Designing an antibody against a helical site on eIF3 subunit M

A helical surface rich in carboxylates is awkward to bind, because charged groups give up water reluctantly and need polar partners in return. This site on Schizosaccharomyces pombe eukaryotic translation initiation factor 3 subunit M (eif3m) poses that problem to an antibody Fv. All structures and changes in binding described here come from computation, not measurement.

Target sequence: DDEQSFAFLLEAVKMDNSTADEAVRELVQRAVNSPKYFFFDDIVTLPPVQQLEQSTLQLLGILSGGMTDDYVSWVAENHAHCQHQKFDEDAIARKMKLLTIASLATQAPNNTLSYGDVAKSLKIDENEVELWIIDVIRAGLVEGRMSQLTKTLSIHRSSY

Starting antibody: VH: EVTLKESGPALVKPTQTLTLTCTFSGFSLSTRGVGVGWIRQPPGKALEWLANIYWNDDKYYNPSLKNRLTISKDTSKNQVVLTMTNMDPVDTATYYCARIYYGSYFDYWGQGTMVTVSS VL: DIQMTQSPSSLSASVGDRVTITCLASQSISSYLAWYQQKPGKAPKLLIYAASSLQSGVPSRFSGSGSGTDYTLTISSLQPEDFATYYCQQSYNTPRTFGGGTKVEIK

Structure prediction before any mutation:
Amino acid sequence: DDEQSFAFLLEAVKMDNSTADEAVRELVQRAVNSPKYFFFDDIVTLPPVQQLEQSTLQLLGILSGGMTDDYVSWVAENHAHCQHQKFDEDAIARKMKLLTIASLATQAPNNTLSYGDVAKSLKIDENEVELWIIDVIRAGLVEGRMSQLTKTLSIHRSSY
Amino acid sequence: EVTLKESGPALVKPTQTLTLTCTFSGFSLSTRGVGVGWIRQPPGKALEWLANIYWNDDKYYNPSLKNRLTISKDTSKNQVVLTMTNMDPVDTATYYCARIYYGSYFDYWGQGTMVTVSS
Amino acid sequence: DIQMTQSPSSLSASVGDRVTITCLASQSISSYLAWYQQKPGKAPKLLIYAASSLQSGVPSRFSGSGSGTDYTLTISSLQPEDFATYYCQQSYNTPRTFGGGTKVEIK
Repeated sequence: DDEQSFAFLLEAVKMDNSTADEAVRELVQRAVNSPKYFFFDDIVTLPPVQQLEQSTLQLLGILSGGMTDDYVSWVAENHAHCQHQKFDEDAIARKMKLLTIASLATQAPNNTLSYGDVAKSLKIDENEVELWIIDVIRAGLVEGRMSQLTKTLSIHRSSY
Repeated sequence: EVTLKESGPALVKPTQTLTLTCTFSGFSLSTRGVGVGWIRQPPGKALEWLANIYWNDDKYYNPSLKNRLTISKDTSKNQVVLTMTNMDPVDTATYYCARIYYGSYFDYWGQGTMVTVSS
Repeated sequence: DIQMTQSPSSLSASVGDRVTITCLASQSISSYLAWYQQKPGKAPKLLIYAASSLQSGVPSRFSGSGSGTDYTLTISSLQPEDFATYYCQQSYNTPRTFGGGTKVEIK
């Protein structure tokens, strides 16, 4: 299946620094576009990946440690690059919102993240926040309990 | 109210370095997603993009001028500075700074400053 | 560089006329296009972004359309204050490039 073939490709690139340029680019494209892949430190550090275009390396850096606003600024200068590399701008935007919530959760004081802070950081209406939190929990990035009464997420665990 | 204002010399001799300052108010480069760009317009001619700088200090330059341009910011002073080396009479233009906010487009512009390059 | 070709380079029209200005990109720019208005002696003003989205504060008589390489700015009923030069600008690829401009003169 696609998850097993991706894992196999990732392992192949890790084990062979002479991996063909096409395979390295396929790995990056699949990782960037995948709705299920979130941990880009494993990819950005690979020697063959480090030889890719500067714009691609910037995106991987954003995916490994940035927030939505970093991506918005980057993509504003890189639309053609995304088209050429077949990077799905909308899929990445969605992924960045999930990663942003995960980052906010990790930094949340008293392990409590307000819906208002999420809405401000993602630049969305507060009434959309719970759907995004459900998605970030389903992605395995955050464990916690939502409270519509207090408009908060009580964080039990953050993997990001 | 968002405003931007360009300042610098009106007259520059060929080969000299031009330094232009954009001073703005109503927004801050500490705000995530914000950028400032520079655009010039020779008299009676089309606009030409020069450079952008973003809140996170990312910088982008017109490749045809990259070796001549340096853009920088001072967030505490609400300023962006453009330096252009080796000025030539063909660089005579009105120079504008403009805000980029959460997108690819210049939503607020300064009034512009005319720079003449002449012996 | 992506070349942006505007047509016409100039036009004269009467108050109330429908005015159409076109912008042709040398390659597809996927609707990453803006329209600016510039009055004599003034800085440009953003009218339309993302090919068809109206900037806040811009009168609804302005509209943008198009896709791929072909884009259009329309003024549905020309007003005296619309005397200006209009520029398109692509933000698809570096460098950002502008069209040569279309000067609209009121008869």

Numbering is sequential along each chain. Initially, heavy-chain R32 forms salt bridges with target D69 and D70, while heavy-chain N52, Y54 and Y60 and light-chain R96 surround target E77. Light-chain Y32 and Y92 rest against target H79.

Variant 1 combines heavy-chain Y101→G with light-chain N93→S. The old tyrosine grazes target K123, and the asparagine lies against target A80. The result is a predicted affinity gain, and this variant becomes the parent, the design on which further substitutions are made. The glycine has no lasting contact and the serine only brushes A80, so the contacts do not explain the gain.

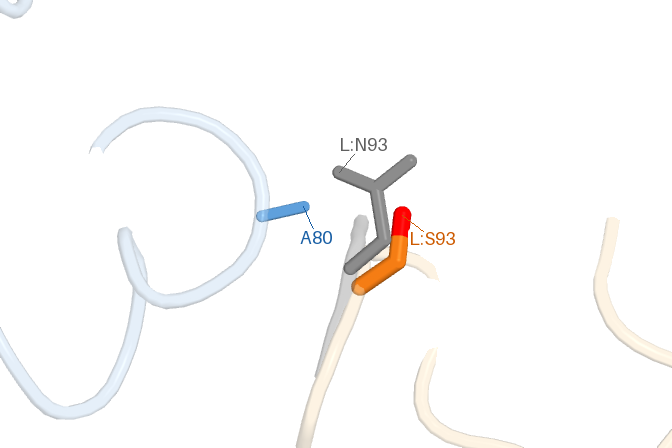
Light-chain N93→S beside target A80, with the old side chain gray, the new one orange and target residues blue. These views use one predicted model apiece and draw its polar contacts as dashes; the text goes by what most predictions agree on, which may be fewer bonds.

Variant 2 makes heavy-chain R32→S and G101→Y. In the parent, the arginine touches target D69 and pairs with D70, while the glycine holds nothing. Introducing both slightly increases predicted affinity, and both are kept. The serine hydrogen-bonds to D69, heavy-chain W55 settles against D69, and heavy-chain N56 hydrogen-bonds to D70. These neutral partners may compensate for the lost salt bridge.

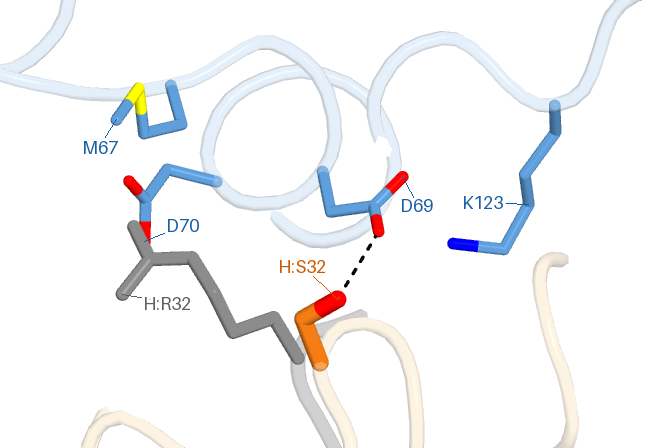
Heavy-chain R32→S with target M67, D69, D70 and K123.

Variant 3 carries heavy-chain S32→R and G103→Y with light-chain S30→Y. S32 hydrogen-bonds to target D69, G103 skims target V72 and A76, and S30 has no stable partner. Relative to the parent, this is predicted to be a far poorer binder. It cannot be placed reliably on the target, which leaves the cause open.

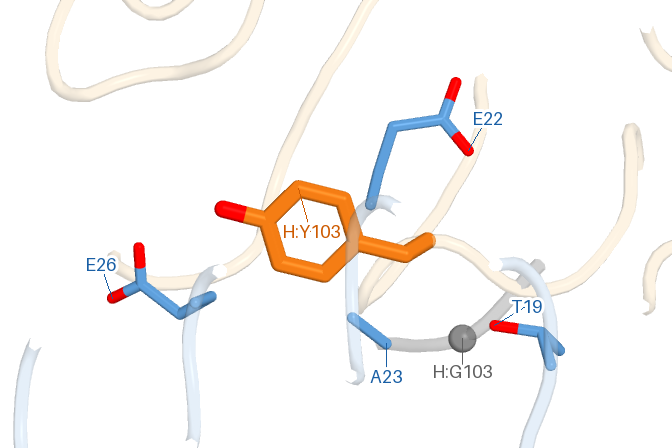
Heavy-chain G103→Y near target T19, E22, A23 and E26, with the parent overlaid on the variant's pose.

Variant 4 pairs heavy-chain S32→R with S104→T, replacing the serine at target D69 and another that lightly touches target A76 and H79. The outcome is a large predicted affinity loss, with no dependable pose. Since arginine fits in earlier designs, suspicion falls on threonine, whose extra methyl group may crowd the helix.

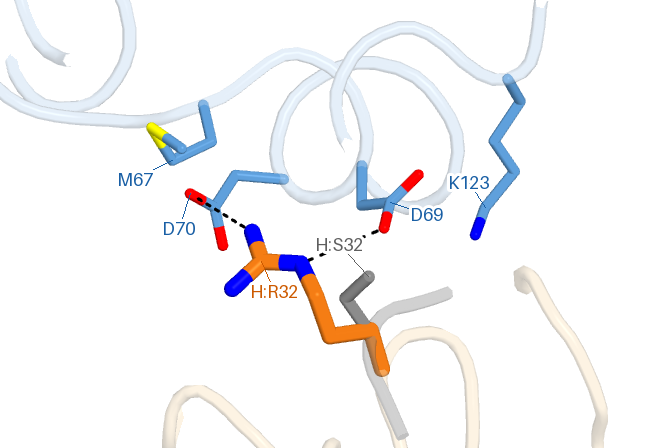
Heavy-chain S32→R with target M67, D69, D70 and K123.

Variant 5 makes heavy-chain S32→R, at target D69, and light-chain S30→Y, at an unengaged position. Introducing them leaves predicted affinity about unchanged, so the parent stays. The arginine pairs with target D69 and D70 and the tyrosine reaches target Q83, but heavy-chain N56 loses its bond to D70, perhaps offsetting these additions. Variant 3 differs only by heavy-chain G103→Y, which identifies that substitution as the damaging one there.

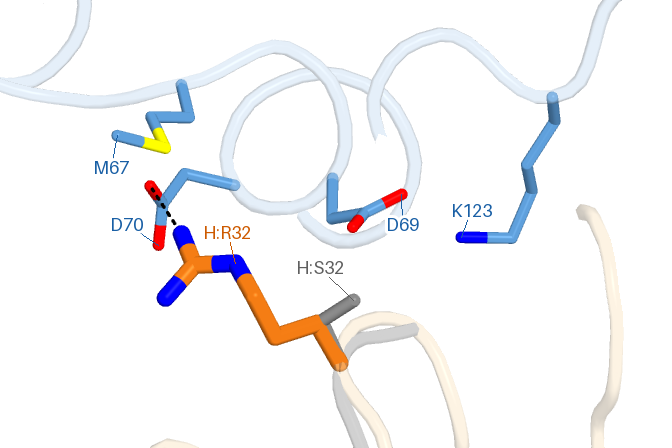
Heavy-chain S32→R beside target M67, D69, D70 and K123.

Variant 6 makes only light-chain A50→K, where the alanine has no persistent target contact. It is predicted to bind better than the parent and replaces it. The lysine finds no steady partner either. Long-range attraction to the acidic surface is conceivable, but the contacts offer no explanation.

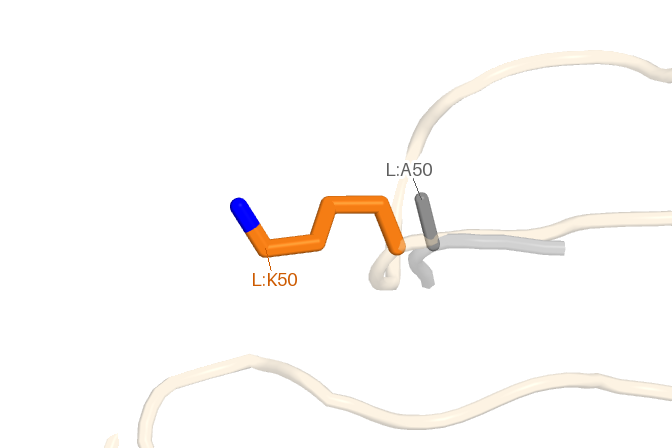
Light-chain A50→K, with no target residue near enough to draw.

Variant 7 combines heavy-chain S32→R and I100→L with light-chain K50→A. S32 now hydrogen-bonds to target D69 and K123, while the other two lack steady contacts. Predicted affinity shows a loss. The arginine regains its salt bridges and touches target M67, and the leucine and alanine remain unengaged. Undoing the helpful lysine probably contributes.

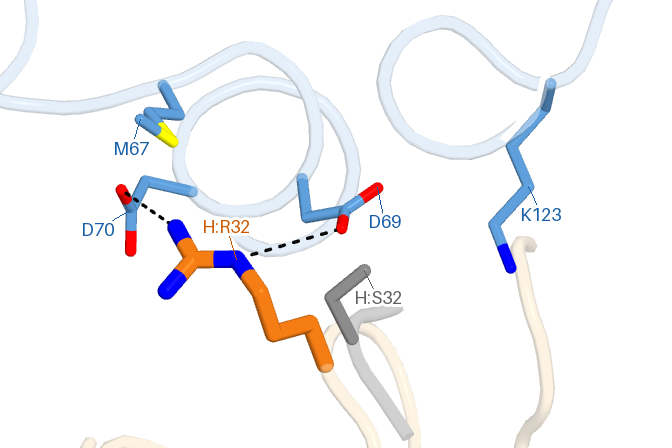
Heavy-chain S32→R among target M67, D69, D70 and K123.

Variant 8 repeats heavy-chain S32→R and light-chain K50→A, this time with heavy-chain Y102→W. The old tyrosine lies against target V72 and K123. Introducing the three sharply decreases predicted affinity, and no trustworthy pose emerges. Variant 7 keeps its pose with the shared substitutions, so the larger indole may be what fits poorly.

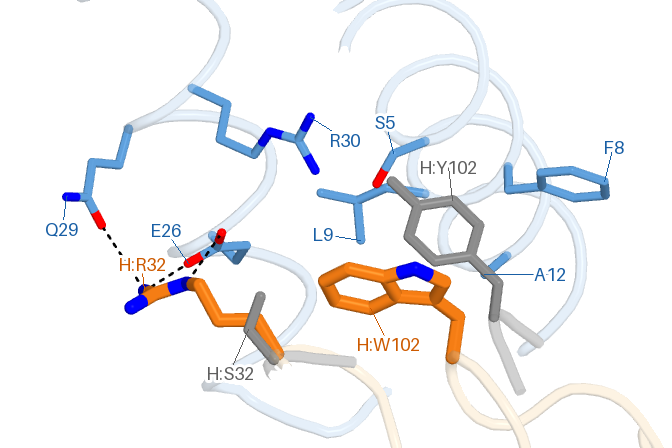
Heavy-chain Y102→W and S32→R near target S5, F8, L9, A12, E26, Q29 and R30, with the parent overlaid on the variant's pose.

Variant 9 joins heavy-chain T31→Y to heavy-chain S32→R and light-chain K50→A. The threonine makes no lasting contact. Against the parent, this is modelled as a much poorer binder, and its placement is uncertain. A bulky ring might disturb the loop facing target D69, although its effect is not isolated.

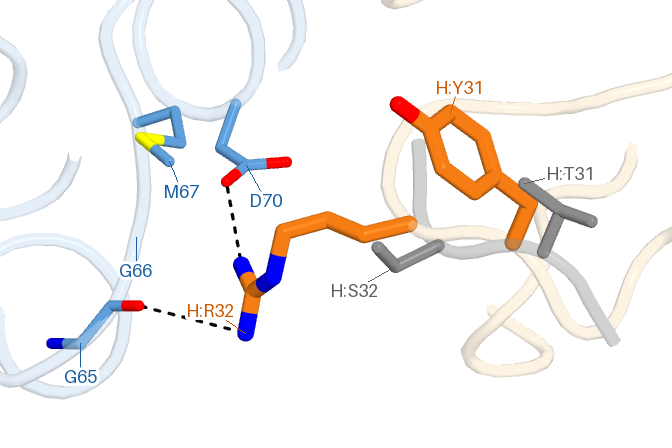
Heavy-chain S32→R and T31→Y near target G65, G66, M67 and D70, with the parent overlaid on the variant's pose.

Variant 10 takes heavy-chain S32→R and light-chain K50→A with heavy-chain N52→H. The asparagine hydrogen-bonds to target E77. A large loss of predicted affinity follows, without a reliable structure. Histidine may be unable to reproduce the amide's geometry in the close cluster around that glutamate.

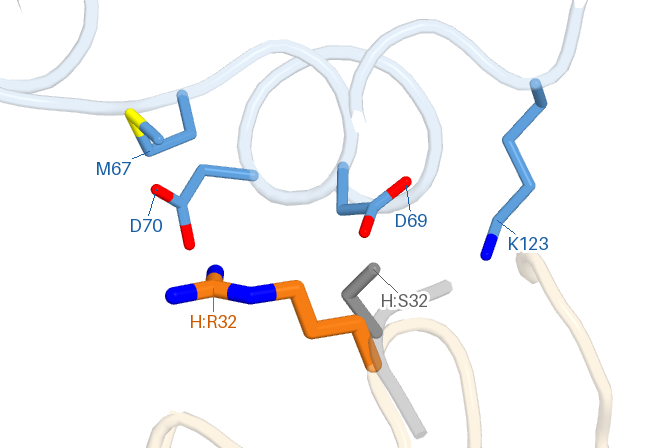
Heavy-chain S32→R with target M67, D69, D70 and K123.

Variant 11 makes light-chain S30→Y alone, replacing a serine with no regular partner. Introducing it slightly increases predicted affinity, and it is carried forward. The ring lies against target Q83, probably extending the interface across a gap that serine hardly spans.

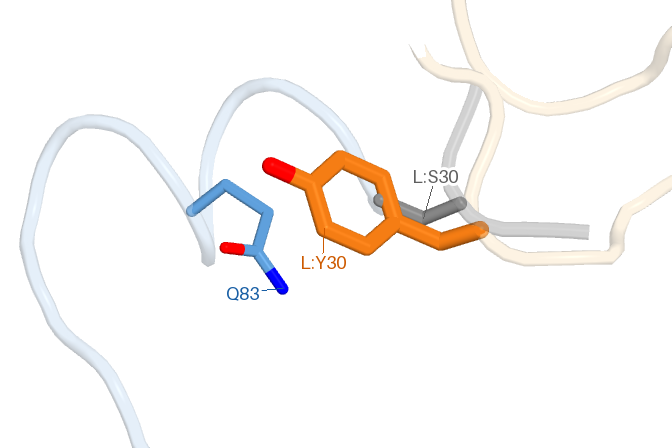
Light-chain S30→Y beside target Q83.

Variant 12 combines heavy-chain S32→R with light-chain Y30→S and K50→Y. S32 bonds to target D69 and K123, Y30 rests on target Q83, and K50 is unengaged. The prediction is a poorer binder than the parent. The arginine's salt bridges return and heavy-chain Y102 bonds to D69, but heavy-chain N56 releases target D70 and the Q83 contact fades. Giving up two favorable light-chain residues plausibly outweighs the additions.

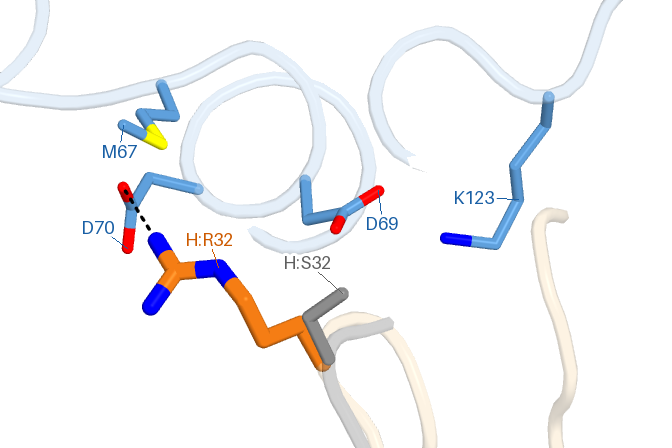
Heavy-chain S32→R beside target M67, D69, D70 and K123.

Variant 13 makes heavy-chain S32→R and Y102→L. Both old residues touch target K123, and the tyrosine also covers target V72. Predicted affinity is near parity, and the parent stays. Leucine keeps K123 but loses V72, while arginine pairs with target D69 and D70, so gains and losses may cancel.

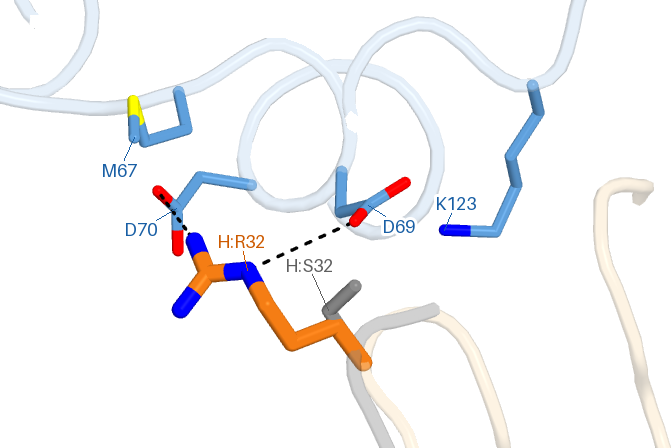
Heavy-chain S32→R among target M67, D69, D70 and K123.

Variant 14 makes heavy-chain G103→S, where glycine skims target V72 and A76. The substitution leaves computed affinity essentially unchanged and is not kept. Serine brushes A76, and heavy-chain Y102 gains a hydrogen bond to target K123 as the backbone of heavy-chain S32 loses its own. There seems to be room for a small side chain.

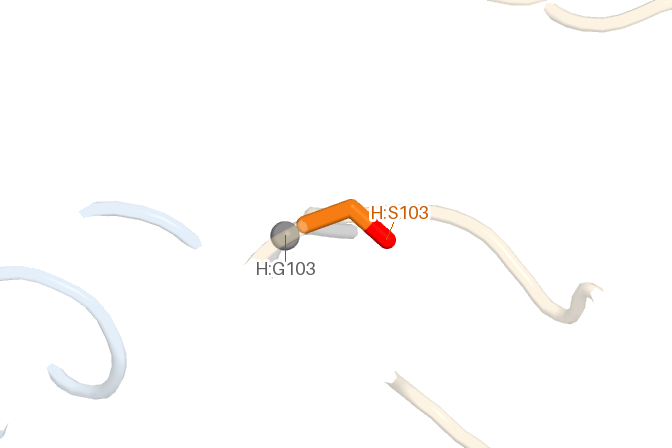
Heavy-chain G103→S, with no target residue near enough to draw.

Variant 15 pairs heavy-chain G33→Y with light-chain R96→E. The glycine grazes target D69 and S73, and the arginine forms a salt bridge with target E77. This is expected to bind far worse than the parent, and its pose is unresolved. Repulsion between glutamates and crowding by tyrosine are both plausible, and cannot be separated here.

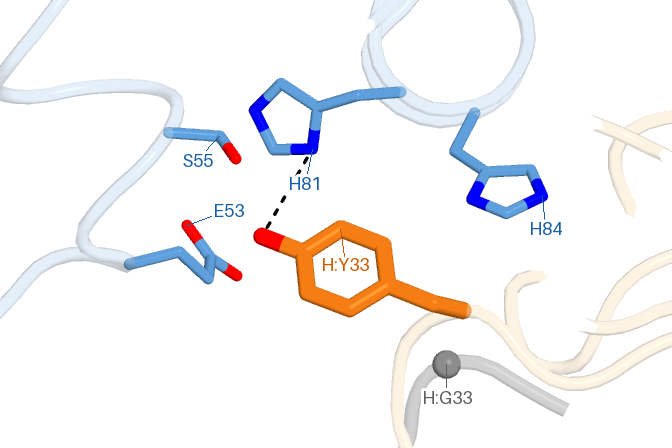
Heavy-chain G33→Y near target E53, S55, H81 and H84, with the parent overlaid on the variant's pose.

Variant 16 combines heavy-chain S32→R and G103→S, replacing the serine bonded to target D69 and K123 and the glycine near target V72 and A76. It gives a predicted affinity gain and becomes the parent. Arginine pairs with target D69 and D70, heavy-chain Y102 bonds to D69, and heavy-chain N56 releases D70. Comparison with variant 14 suggests that arginine helps in this setting, perhaps because the new serine favors a compatible loop shape.

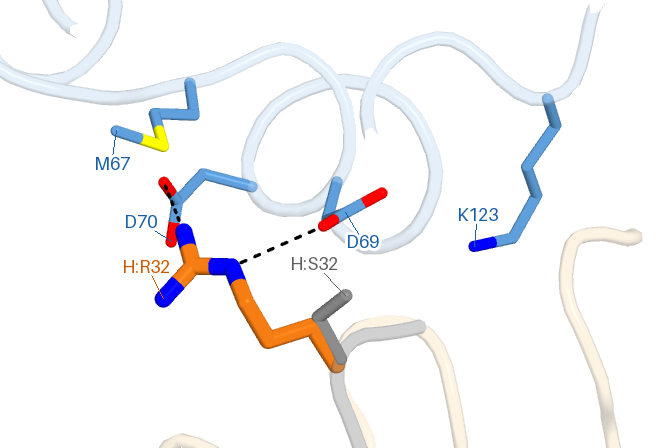
Heavy-chain S32→R with target M67, D69, D70 and K123.

Variant 18's numbering aside, the sequence continues with variant 17, heavy-chain S103→W, where serine lightly touches target V72 and A76. Introducing it greatly decreases predicted affinity and leaves no credible pose. As with tyrosine here, a large ring probably lacks room.

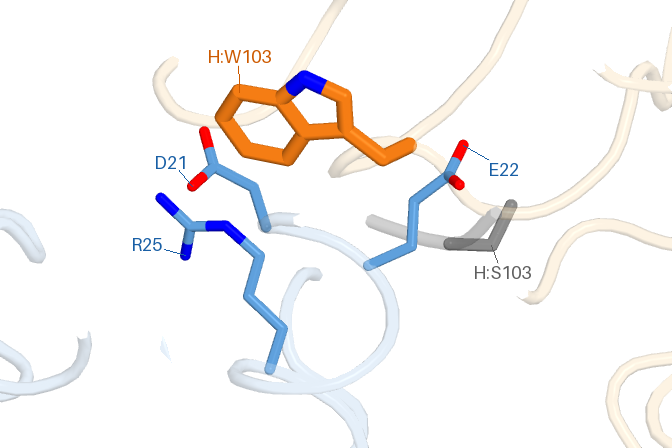
Heavy-chain S103→W near target D21, E22 and R25, with the parent overlaid on the variant's pose.

Variant 18 combines heavy-chain S103→G with light-chain Y30→S and K50→R. S103 brushes target V72 and A76, Y30 lies on target Q83, and K50 has no steady partner. Relative to the parent, it is predicted to be a far poorer binder. The Q83 contact weakens, but little else changes, so the contacts do not explain the size of the loss. Keeping a positive charge at light-chain position 50 does not prevent it.

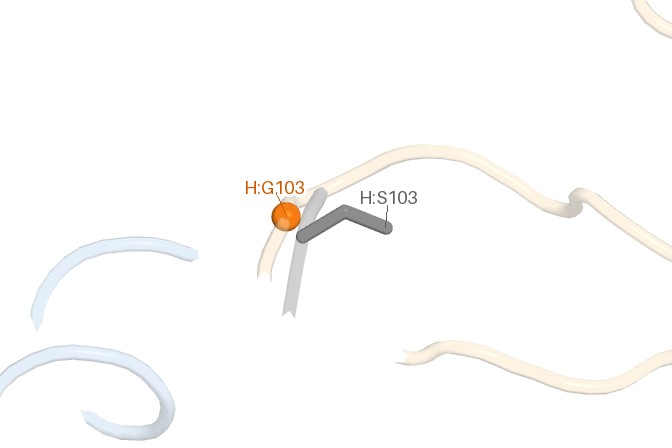
Heavy-chain S103→G, with no target residue near enough to draw.

The best design overall is variant 16, predicted to bind far better than the start, with a confidently modelled interface. It carries heavy-chain G103→S and light-chain S30→Y, A50→K and N93→S.

Final antibody: VH: EVTLKESGPALVKPTQTLTLTCTFSGFSLSTRGVGVGWIRQPPGKALEWLANIYWNDDKYYNPSLKNRLTISKDTSKNQVVLTMTNMDPVDTATYYCARIYYSSYFDYWGQGTMVTVSS VL: DIQMTQSPSSLSASVGDRVTITCLASQSIYSYLAWYQQKPGKAPKLLIYKASSLQSGVPSRFSGSGSGTDYTLTISSLQPEDFATYYCQQSYSTPRTFGGGTKVEIK

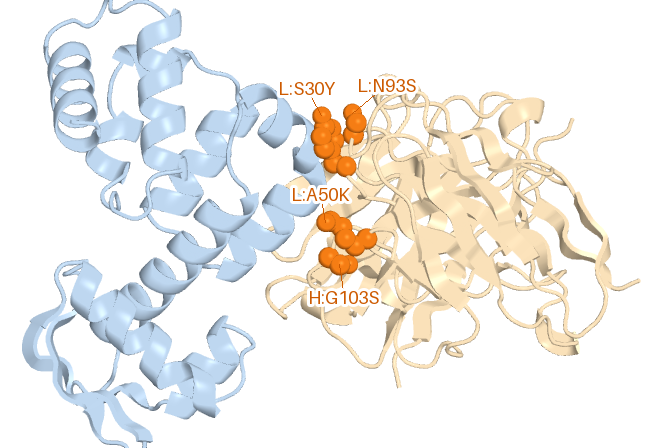
The final complex, with the target pale blue, the antibody pale orange and side chains that differ from the start as orange spheres.

The predictions favor cations and hydrogen-bond donors at the target's carboxylates. Heavy-chain R32 meets target D69 and D70 with heavy-chain W55 alongside, although serine at position 32 also serves. Heavy-chain N52, Y54 and Y60 and light-chain R96 enclose target E77. Tyrosines cover much of the rest: heavy-chain Y102 at target V72 and K123, and light-chain Y30, Y32 and Y92 across target H79, A80, Q83 and E89. Lysine is favored at light-chain position 50, despite having no steady contact.

The predictions also favor small residues at heavy-chain positions 103 and 104, and argue most clearly against aromatic rings at 103. On weaker evidence, drawn from combined substitutions, they discourage extra bulk at heavy-chain positions 31, 33, 102 and 104, histidine at heavy-chain 52, and an acid at light-chain 96 facing target E77.